Client: This site on the Streptomycetaceae tail assembly chaperone sets greasy helical surfaces beside an acidic loop. How does a nanobody satisfy both?

The target is: MGYTNPYVLLQFPEVGDDVSVLMRNPQLMPPEALVPEDVPTDEKGEPLNSGDAMQASYKLIASLIVAWKVYEAFGSTDALDVDPDADPAEIFARLEGGTQERIGKVSAENVGRLPAVVLKRIMKEIEGVANPQ

The starting nanobody is: EVQLVESGGGVVQPGGSLRLSCAASGFNIGLYILYWYRQAAGIERELIASIRLREPPKYVKSVKGRFTISRDNSENTMYLQMNSLRAEDTGLYYCATISLLTSGDPDAKHWGQGTLVTVSS

Predicted complex (target, then binder):
């Protein structure tokens, strides 16, 4: 009898029924495999708030993802051209029918392009192994 | 939920030794940066030692060579071995921790309640 659930399928019905992330189950990984490498700290060991620290986290996250079906964060690179005097409900209906670009390759760069809700859920899954027996 | 509980404080004579423990629950200490702080009366709390995976421990000058931070991942516990204690080491000793994934947010640090160390003759 071996371990069950070697992978975790994360689904995001609040943002889309077809949005999903398949990742390795952090609960079945050695602790050192769950630690970002090269997190910068000062001489006393306090973390620096820098882009390098964020990139270290993205590298780790990408290494744990097996596959995903995710899309560019809405509005992250695009300007919306809407009439500010138009009815918000009608603007919403028009925008809701639009198509978003799929993010294909799993990489540290592309982890950084995820919507916040997706990224935070993945990070919560990694940190959720903080209850060892 | 993340919890830290210190123990091992007490009264000791100058030149003596104490070993403090920080028992952690709700997280794997191997995924976090672990700290010891101390606070003497009338002084701001000061960081004295830190440890994380893949790096040697770090110490402030006033304790280096006398104090040793360590951890036991199987017991989910951090330690501070304090040797050659001096009167100025008297204070309340706290363990603290922060996740390496969220370490850019200083409000994400978790604290214990503290254990008192008194060095007096």
């Amino acid at each position: 009898m071996g371990y069950t659930n070697p992978y975790v399928l994360l689904q995001f019905p609040e943002v889309g029924d077809d949005v999903s992330v398949l990742m390795r189950n952090p609960q079945l990984m050695p602790p050192e495999a769950l630690v970002p490498e090269d997190v910068p700290t000062d001489e006393k060991g306090e973390p620096l708030n820098s882009g390098d620290a964020m990139q270290a986290s993205y590298k780790l996250i990408a290494s744990l993802i097996v596959a995903w079906k995710v899309y560019e964060a809405f509005g992250s690179t695009d300007a919306l051209d809407v009439d500010p005097d138009a009815d918000p409900a009608e603007i919403f209906a028009r925008l809701e029918g639009g198509t978003q670009e799929r993010i294909g390759k799993v990489s540290a760069e592309n982890v950084g392009r995820l919507p916040a809700v997706v990224l935070k859920r993945i990070m919560k899954e990694i940190e959720g192994v903080a209850n060892p027996q | 939920e993340v919890q830290l509980v210190e123990s091992g404080g007490g009264v000791v004579q100058p030149g003596g030794s104490l070993r403090l423990s920080c028992a952690a629950s709700g997280f794997n200490i191997g995924l976090y940066i672990l700290y010891w702080y101390r606070q003497a009366a009338g002084i701001e709390r000061e960081l004295i030692a830190s440890i994380r995976l893949r790096e040697p421990p770090k110490y402030v000058k006033s304790v280096k060579g006398r104090f040793t931070i360590s951890r036991d991942n199987s017991e989910n516990t951090m330690y501070l071995q304090m040797n050659s204690l001096r009167a100025e080491d008297t204070g309340l000793y706290y363990c603290a921790t922060i996740s390496l994934l969220t370490s850019g947010d200083p409000d994400a640090k978790h604290w214990g309640q503290g254990t008192l160390v008194t060095v007096s003759s």

Consultant: It has to cover nonpolar side chains without leaving polar groups buried and unpaired. Initially, binder L100 and L101 in CDR3 lie against target P36, binder S99 hydrogen-bonds to target E127, and CDR2 follows the acidic loop. Numbering is sequential along each chain, with no antibody scheme. Every verdict on binding is a prediction from a modelled interface, so structures and outcomes alike are computed, not measured.

Client: Call the best design at each point the parent sequence. What does the replacement S103M do?

Consultant: Predicted binding is about the same, so the parent sequence stays. In CDR3, methionine keeps serine's contact with target P47 and reaches target A53. Losses elsewhere, including binder R54's hydrogen bond to the target V35 backbone, may cancel the gain.

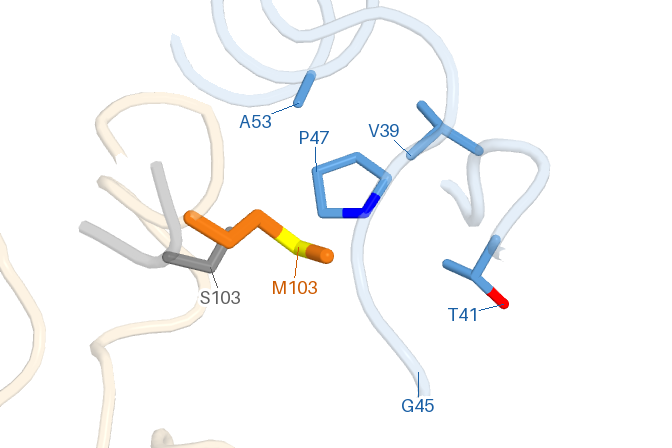
S103M near target P47 and A53, with the old side chain gray, the new one orange and target residues blue. These views use one predicted model apiece and draw its polar contacts as dashes; the text follows the consensus of the predictions, so the two can differ.

Client: What about L100I, in the same loop?

Consultant: It is a poorer predicted binder and is dropped. Leucine rests on target V35, P36 and V39, whereas the isoleucine variant cannot be placed reliably. The two are equally large and similarly greasy, so branching closer to the backbone may be the difficulty.

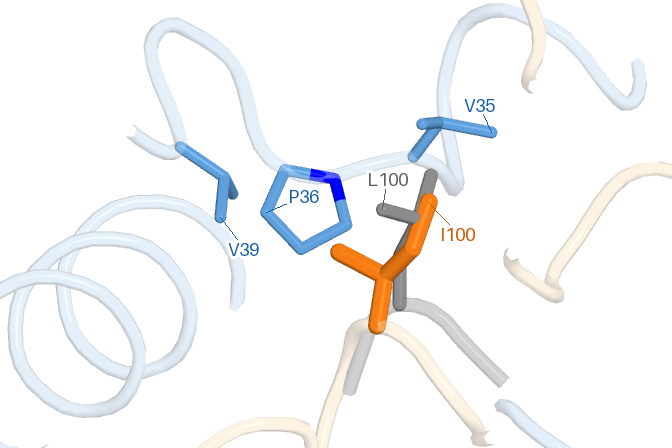
L100I beside target V35, P36 and V39.

Client: And I33V in CDR1, with R52Y and R54G in CDR2?

Consultant: That makes a poorer predicted binder. In the parent sequence, I33 touches target P47, while the arginines hydrogen-bond to the target backbone at E32, V35 and V39. Losing those bonds could matter, but the variant's position is too uncertain to tell.

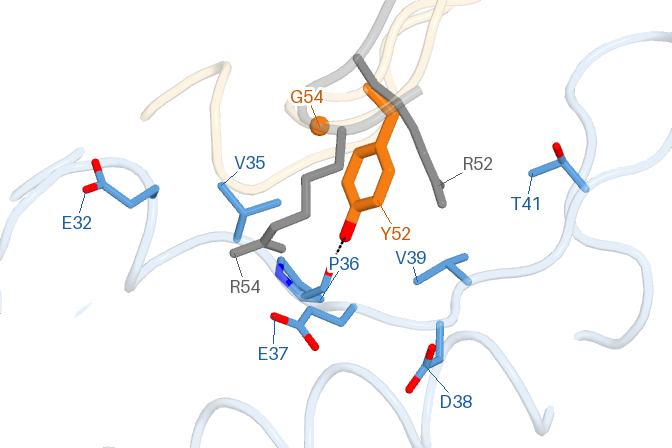
R52Y and R54G with target E32, V35 and V39.

Client: How does G104F in CDR3 fare?

Consultant: It is a better predicted binder and becomes the parent sequence. Glycine only grazes target N49, while phenylalanine lies against target A53, M54 and M123. The ring probably helps by covering nonpolar helical surface, where flexible methionines can mould around it.

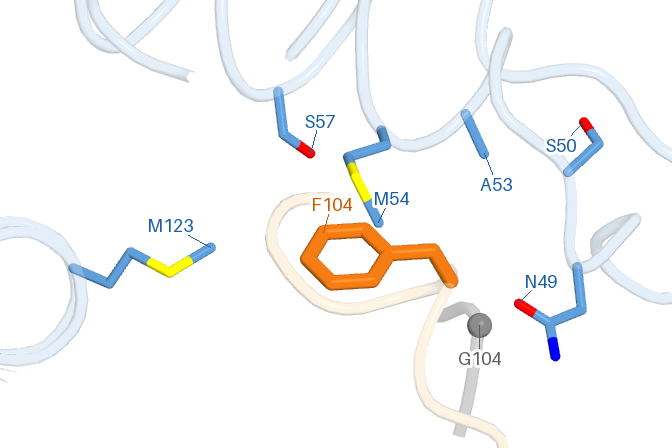
G104F among target N49, A53, M54 and M123.

Client: What happens with S99D and L101V, also in CDR3?

Consultant: The result is a far poorer predicted binder, with no dependable placement. Serine hydrogen-bonds to target E127, which aspartate would probably repel. Leucine nestles among target P36, I61, M123 and I126, where valine may fall short. Either replacement could be responsible.

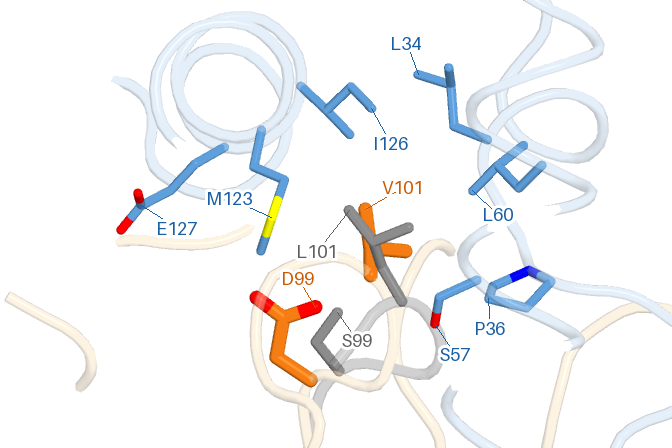
S99D and L101V near target P36, M123, I126 and E127.

Client: Suppose E55G in CDR2 comes with S103A.

Consultant: The pair gives a poorer predicted binder. Glycine gives up a faint contact with target T41, and alanine only brushes target P47, where serine sat more closely. Framework Y37 of the binder also loses its hydrogen bond to target E46, so the cost may be spread around.

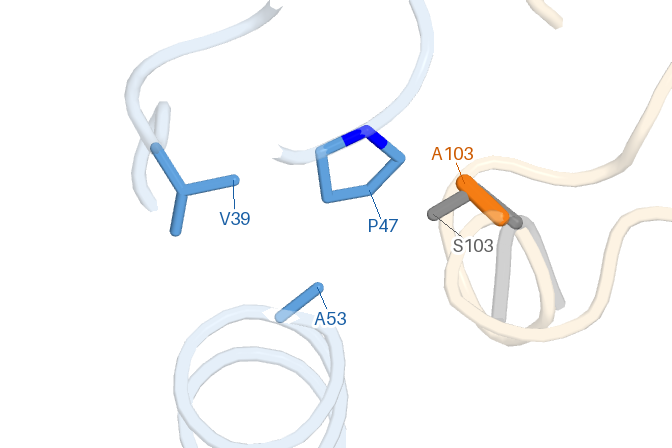
S103A with target V39, P47 and A53.

Client: What of R52G, L100R and S103L together?

Consultant: This trial yields a poorer predicted binder. The new arginine forms a salt bridge with target D38, and leucine maintains the contact with target P47. However, glycine loses the bond to the target V39 backbone, and binder E55 comes near the like charge of target D38. An attractive new pair need not improve the whole interface.

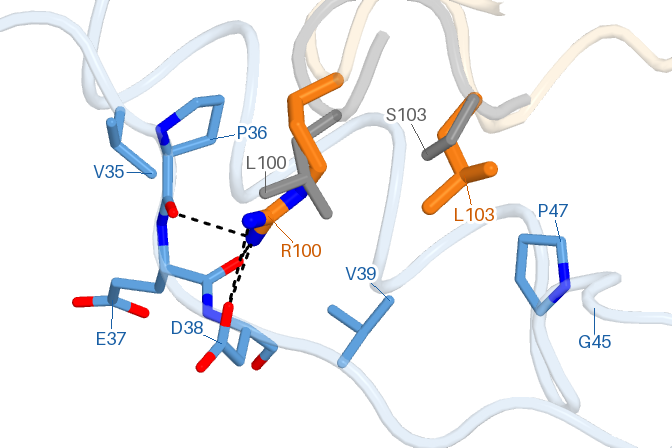
L100R and S103L near target P36, D38 and P47.

Client: And L100S, F104G and K109R, all in CDR3?

Consultant: Predicted binding is roughly level, and the parent sequence keeps F104. Glycine surrenders the ring's helical contacts, and serine covers less of the target than leucine. Meanwhile, arginine preserves the salt bridge to target E46 and adds bonds to the target backbone at K44 and G45. New hydrogen bonds may offset the lost packing.

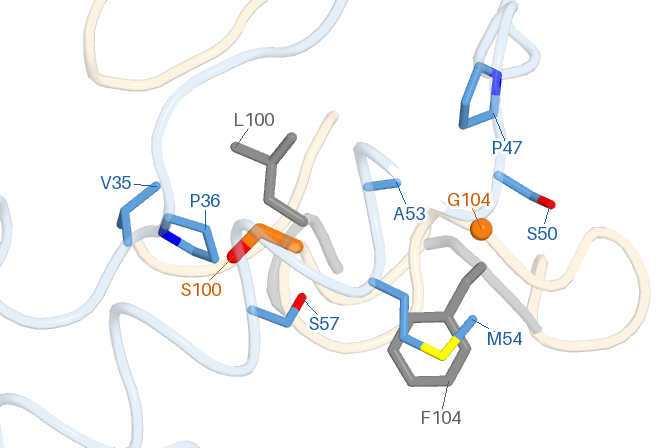
L100S and F104G with target P36, A53, M54 and S57.

Client: How about L100Y, S103F and F104N?

Consultant: They produce a far poorer predicted binder, whose contacts cannot be assigned with confidence. Asparagine removes the ring from target M54 and M123, while the new aromatics might crowd target P36 and P47. The trial does not separate these possibilities.

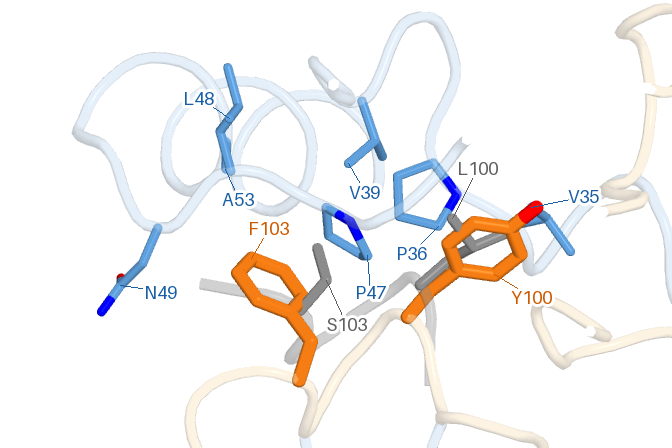
L100Y and S103F near target V35, P36 and P47.

Client: What follows from Y32D in CDR1 with R52I?

Consultant: A far poorer predicted binder, lacking a trustworthy placement. Y32 lightly touches target E127 and A130, so aspartate could bring two acids together. Isoleucine also cannot make arginine's side-chain hydrogen bond to the target V39 backbone.

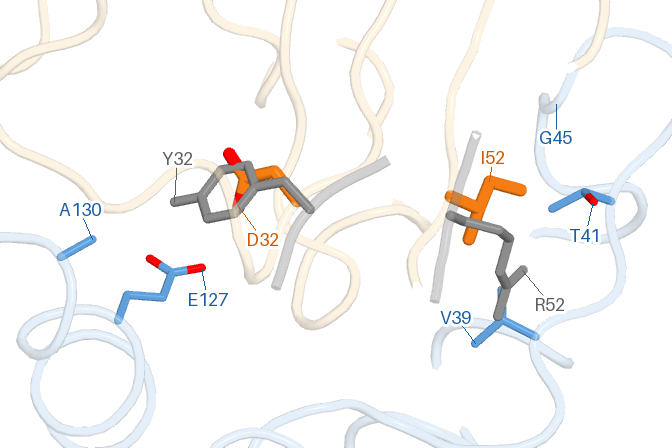
Y32D and R52I with target V39, E127 and A130.

Client: Consider K58I in CDR2, with L101Y and F104Y.

Consultant: That variant is a much poorer predicted binder, and how it would sit is unclear. Lysine's hydrogen bonds to target T41 and D42 are unavailable to isoleucine. Both tyrosines would bring hydroxyls toward the largely nonpolar surface around target M123, which may be costly.

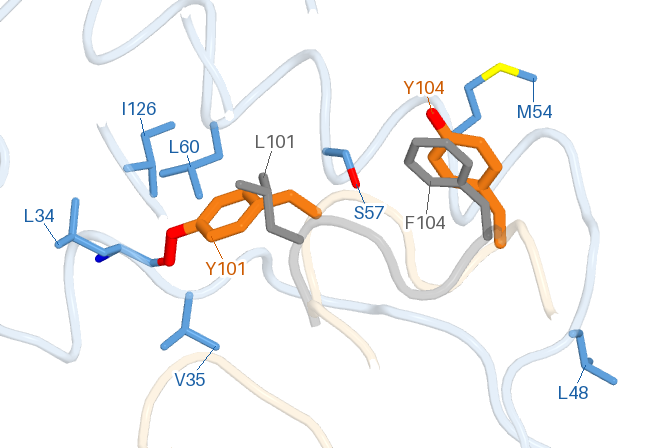
L101Y and F104Y among target M54, S57, L60 and I126.

Client: What about L53F in CDR2, paired with L100Q?

Consultant: This is a better predicted binder, and both replacements carry forward. Phenylalanine retains target V35 and adds target P31, and proline rings often pair well with aromatics. Glutamine only skims target V35, P36 and S57, making looser contact than leucine did. Binder N73 also gains contact with target N131, so the credit cannot be assigned to one change.

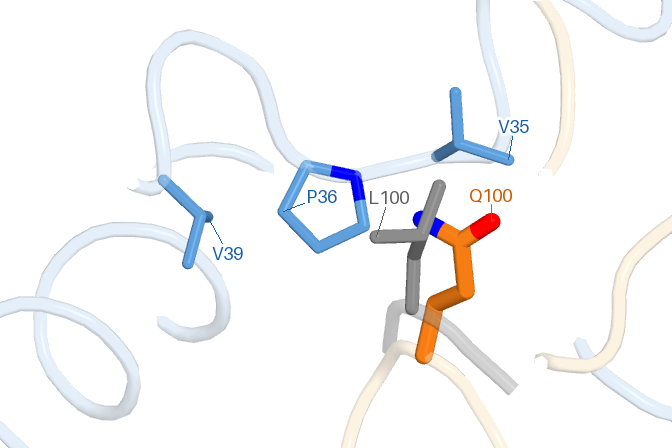
L100Q beside target V35, P36 and V39.

Client: And R52N with F53L?

Consultant: Against the new parent sequence, it is a poorer predicted binder. Leucine exchanges target P31 for E32, and asparagine has no lasting contact where arginine was already marginal. That fits a useful role for the ring, although the accompanying replacement prevents a clean test.

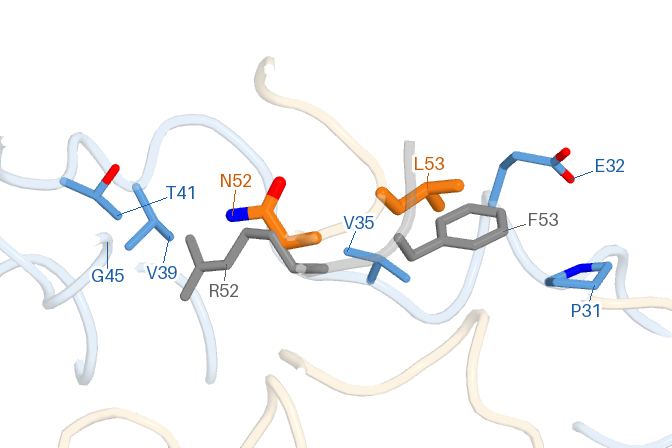
R52N and F53L near target P31, E32, V35 and V39.

Client: How do K58Q and S103D fare?

Consultant: Together they make a poorer predicted binder. Lysine hydrogen-bonds to target T41 and the D42 backbone, whereas glutamine merely grazes target E43. Aspartate sits closer against target P47 than serine did, but removing a positive charge and adding a negative one may suit this acidic loop badly.

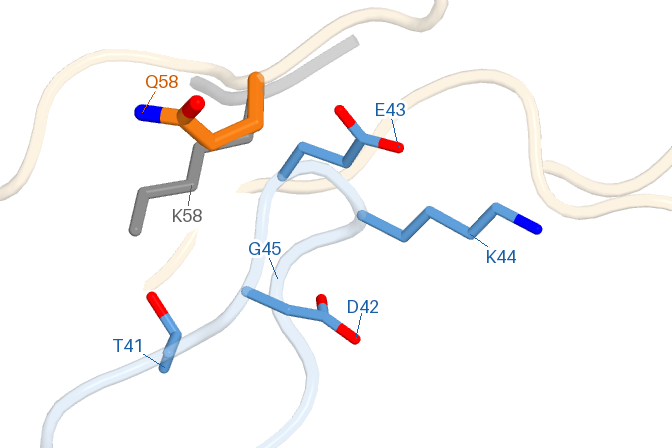
K58Q alongside target T41, D42, E43 and K44.

Client: What does N28V in CDR1 do with R52M and L101R?

Consultant: The combination is a far poorer predicted binder, with no reliable arrangement on the target. Valine cannot reproduce asparagine's bond to the target V129 backbone, while methionine replaces a lightly engaged arginine. L101R could bury a charge beside target M123 and I126, despite the nearby acid E127.

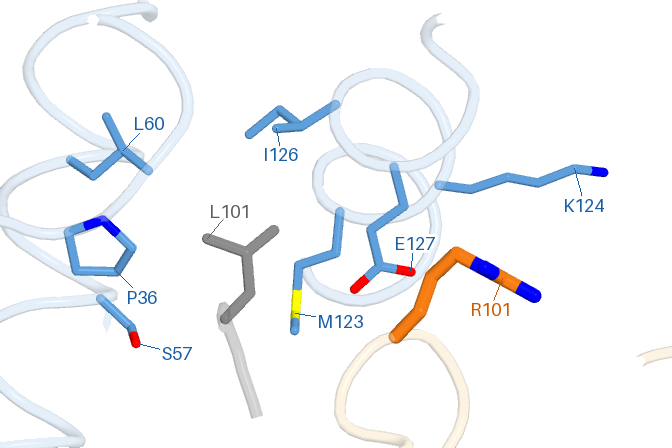
L101R, with the variant laid onto the parent sequence's pose, near target P36, M123, I126 and E127.

Client: And Y59H in CDR2 with S99T?

Consultant: They give a far poorer predicted binder. Histidine, like tyrosine, scarcely meets target E43. Threonine still touches target E127 but loses serine's hydrogen bond, perhaps because its methyl group redirects the hydroxyl. Binder L31 and F53 also lose target L34 and P31, respectively, so the damage may extend beyond one bond.

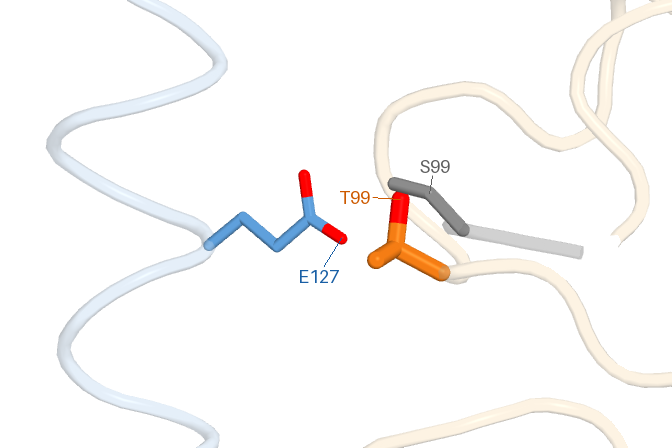
S99T beside target E127.

Client: What happens with L31Y in CDR1, plus R52Q and E55G?

Consultant: The design is a far better predicted binder and becomes the parent sequence. Leucine lay against target L34, and tyrosine adds target P31, V35, V129 and A130. Glutamine meets target D38 and hydrogen-bonds to the V39 backbone, where arginine had only faint contact. Glycine's backbone bonds to target D38, replacing a disengaged glutamate whose charge may have been unwelcome.

The nanobody also shifts, giving up some contacts with target K44 and E46. The gain belongs to the combination, especially as E55G earlier appeared in a poorer predicted binder.

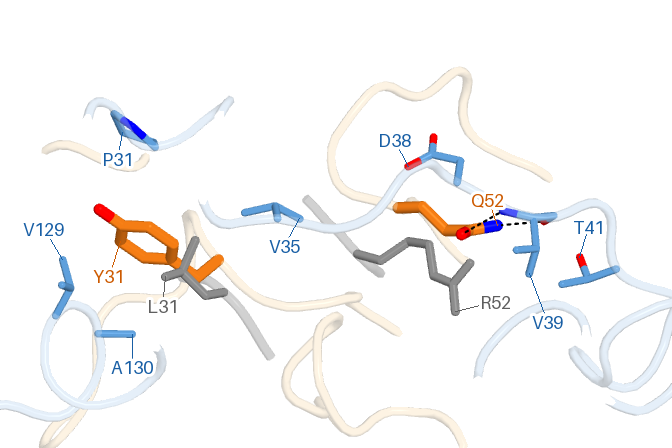
L31Y and R52Q with target P31, V35, D38, V39, V129 and A130.

Client: What about G26I in CDR1, with F53Y and R54G?

Consultant: That is a far poorer predicted binder, and the pose moves. Isoleucine hardly engages target A130 and N131, while tyrosine loses phenylalanine's contact with target P31 and its backbone bond to target D38. Glycine abandons R54's bonds to the target backbone at E32, V35 and P36. The CDR2 network appears to come apart, though no single replacement can be blamed.

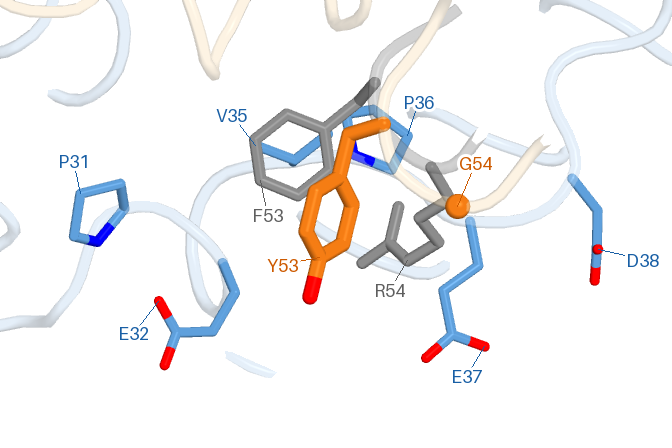
F53Y and R54G near target P31, E32, V35, P36 and D38.

Client: Which design comes out best overall?

Consultant: The one carrying L31Y, R52Q, L53F, E55G, L100Q and G104F. It is a far better predicted binder than the start, with a confidently modelled interface.

Its sequence is: EVQLVESGGGVVQPGGSLRLSCAASGFNIGYYILYWYRQAAGIERELIASIQFRGPPKYVKSVKGRFTISRDNSENTMYLQMNSLRAEDTGLYYCATISQLTSFDPDAKHWGQGTLVTVSS

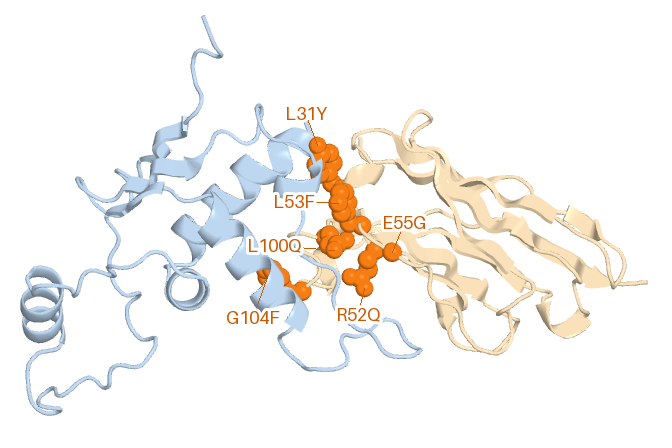
The whole final complex, with the target pale blue, the binder pale orange and side chains that differ from the start as orange spheres.

Client: So what does this target want from a binder?

Consultant: The predictions favor nonpolar cover for the helices. Binder Y31 spans target P31 and V129, F53 covers target P31 and V35, L101 fits among target I61, M123 and I126, and F104 rests on the target methionines. Only F104's benefit is isolated by a single replacement, and even its loss can be offset.

Around the target's acids, they favor well-placed hydrogen bonds. Binder Q52, R54 and Q100 bond to exposed target backbone, while Q100 and the backbone of binder positions 53 to 55 engage target D38. Binder K58 pairs with target T41, and the small hydroxyl side chain of S99 with target E127.

They disfavor isoleucine at binder position 100. With less certainty, since these replacements come in groups, they also argue against changing binder S99 or L101, stripping R54 or K58 of their basic side chains, and introducing aspartate at binder positions 32, 99 or 103.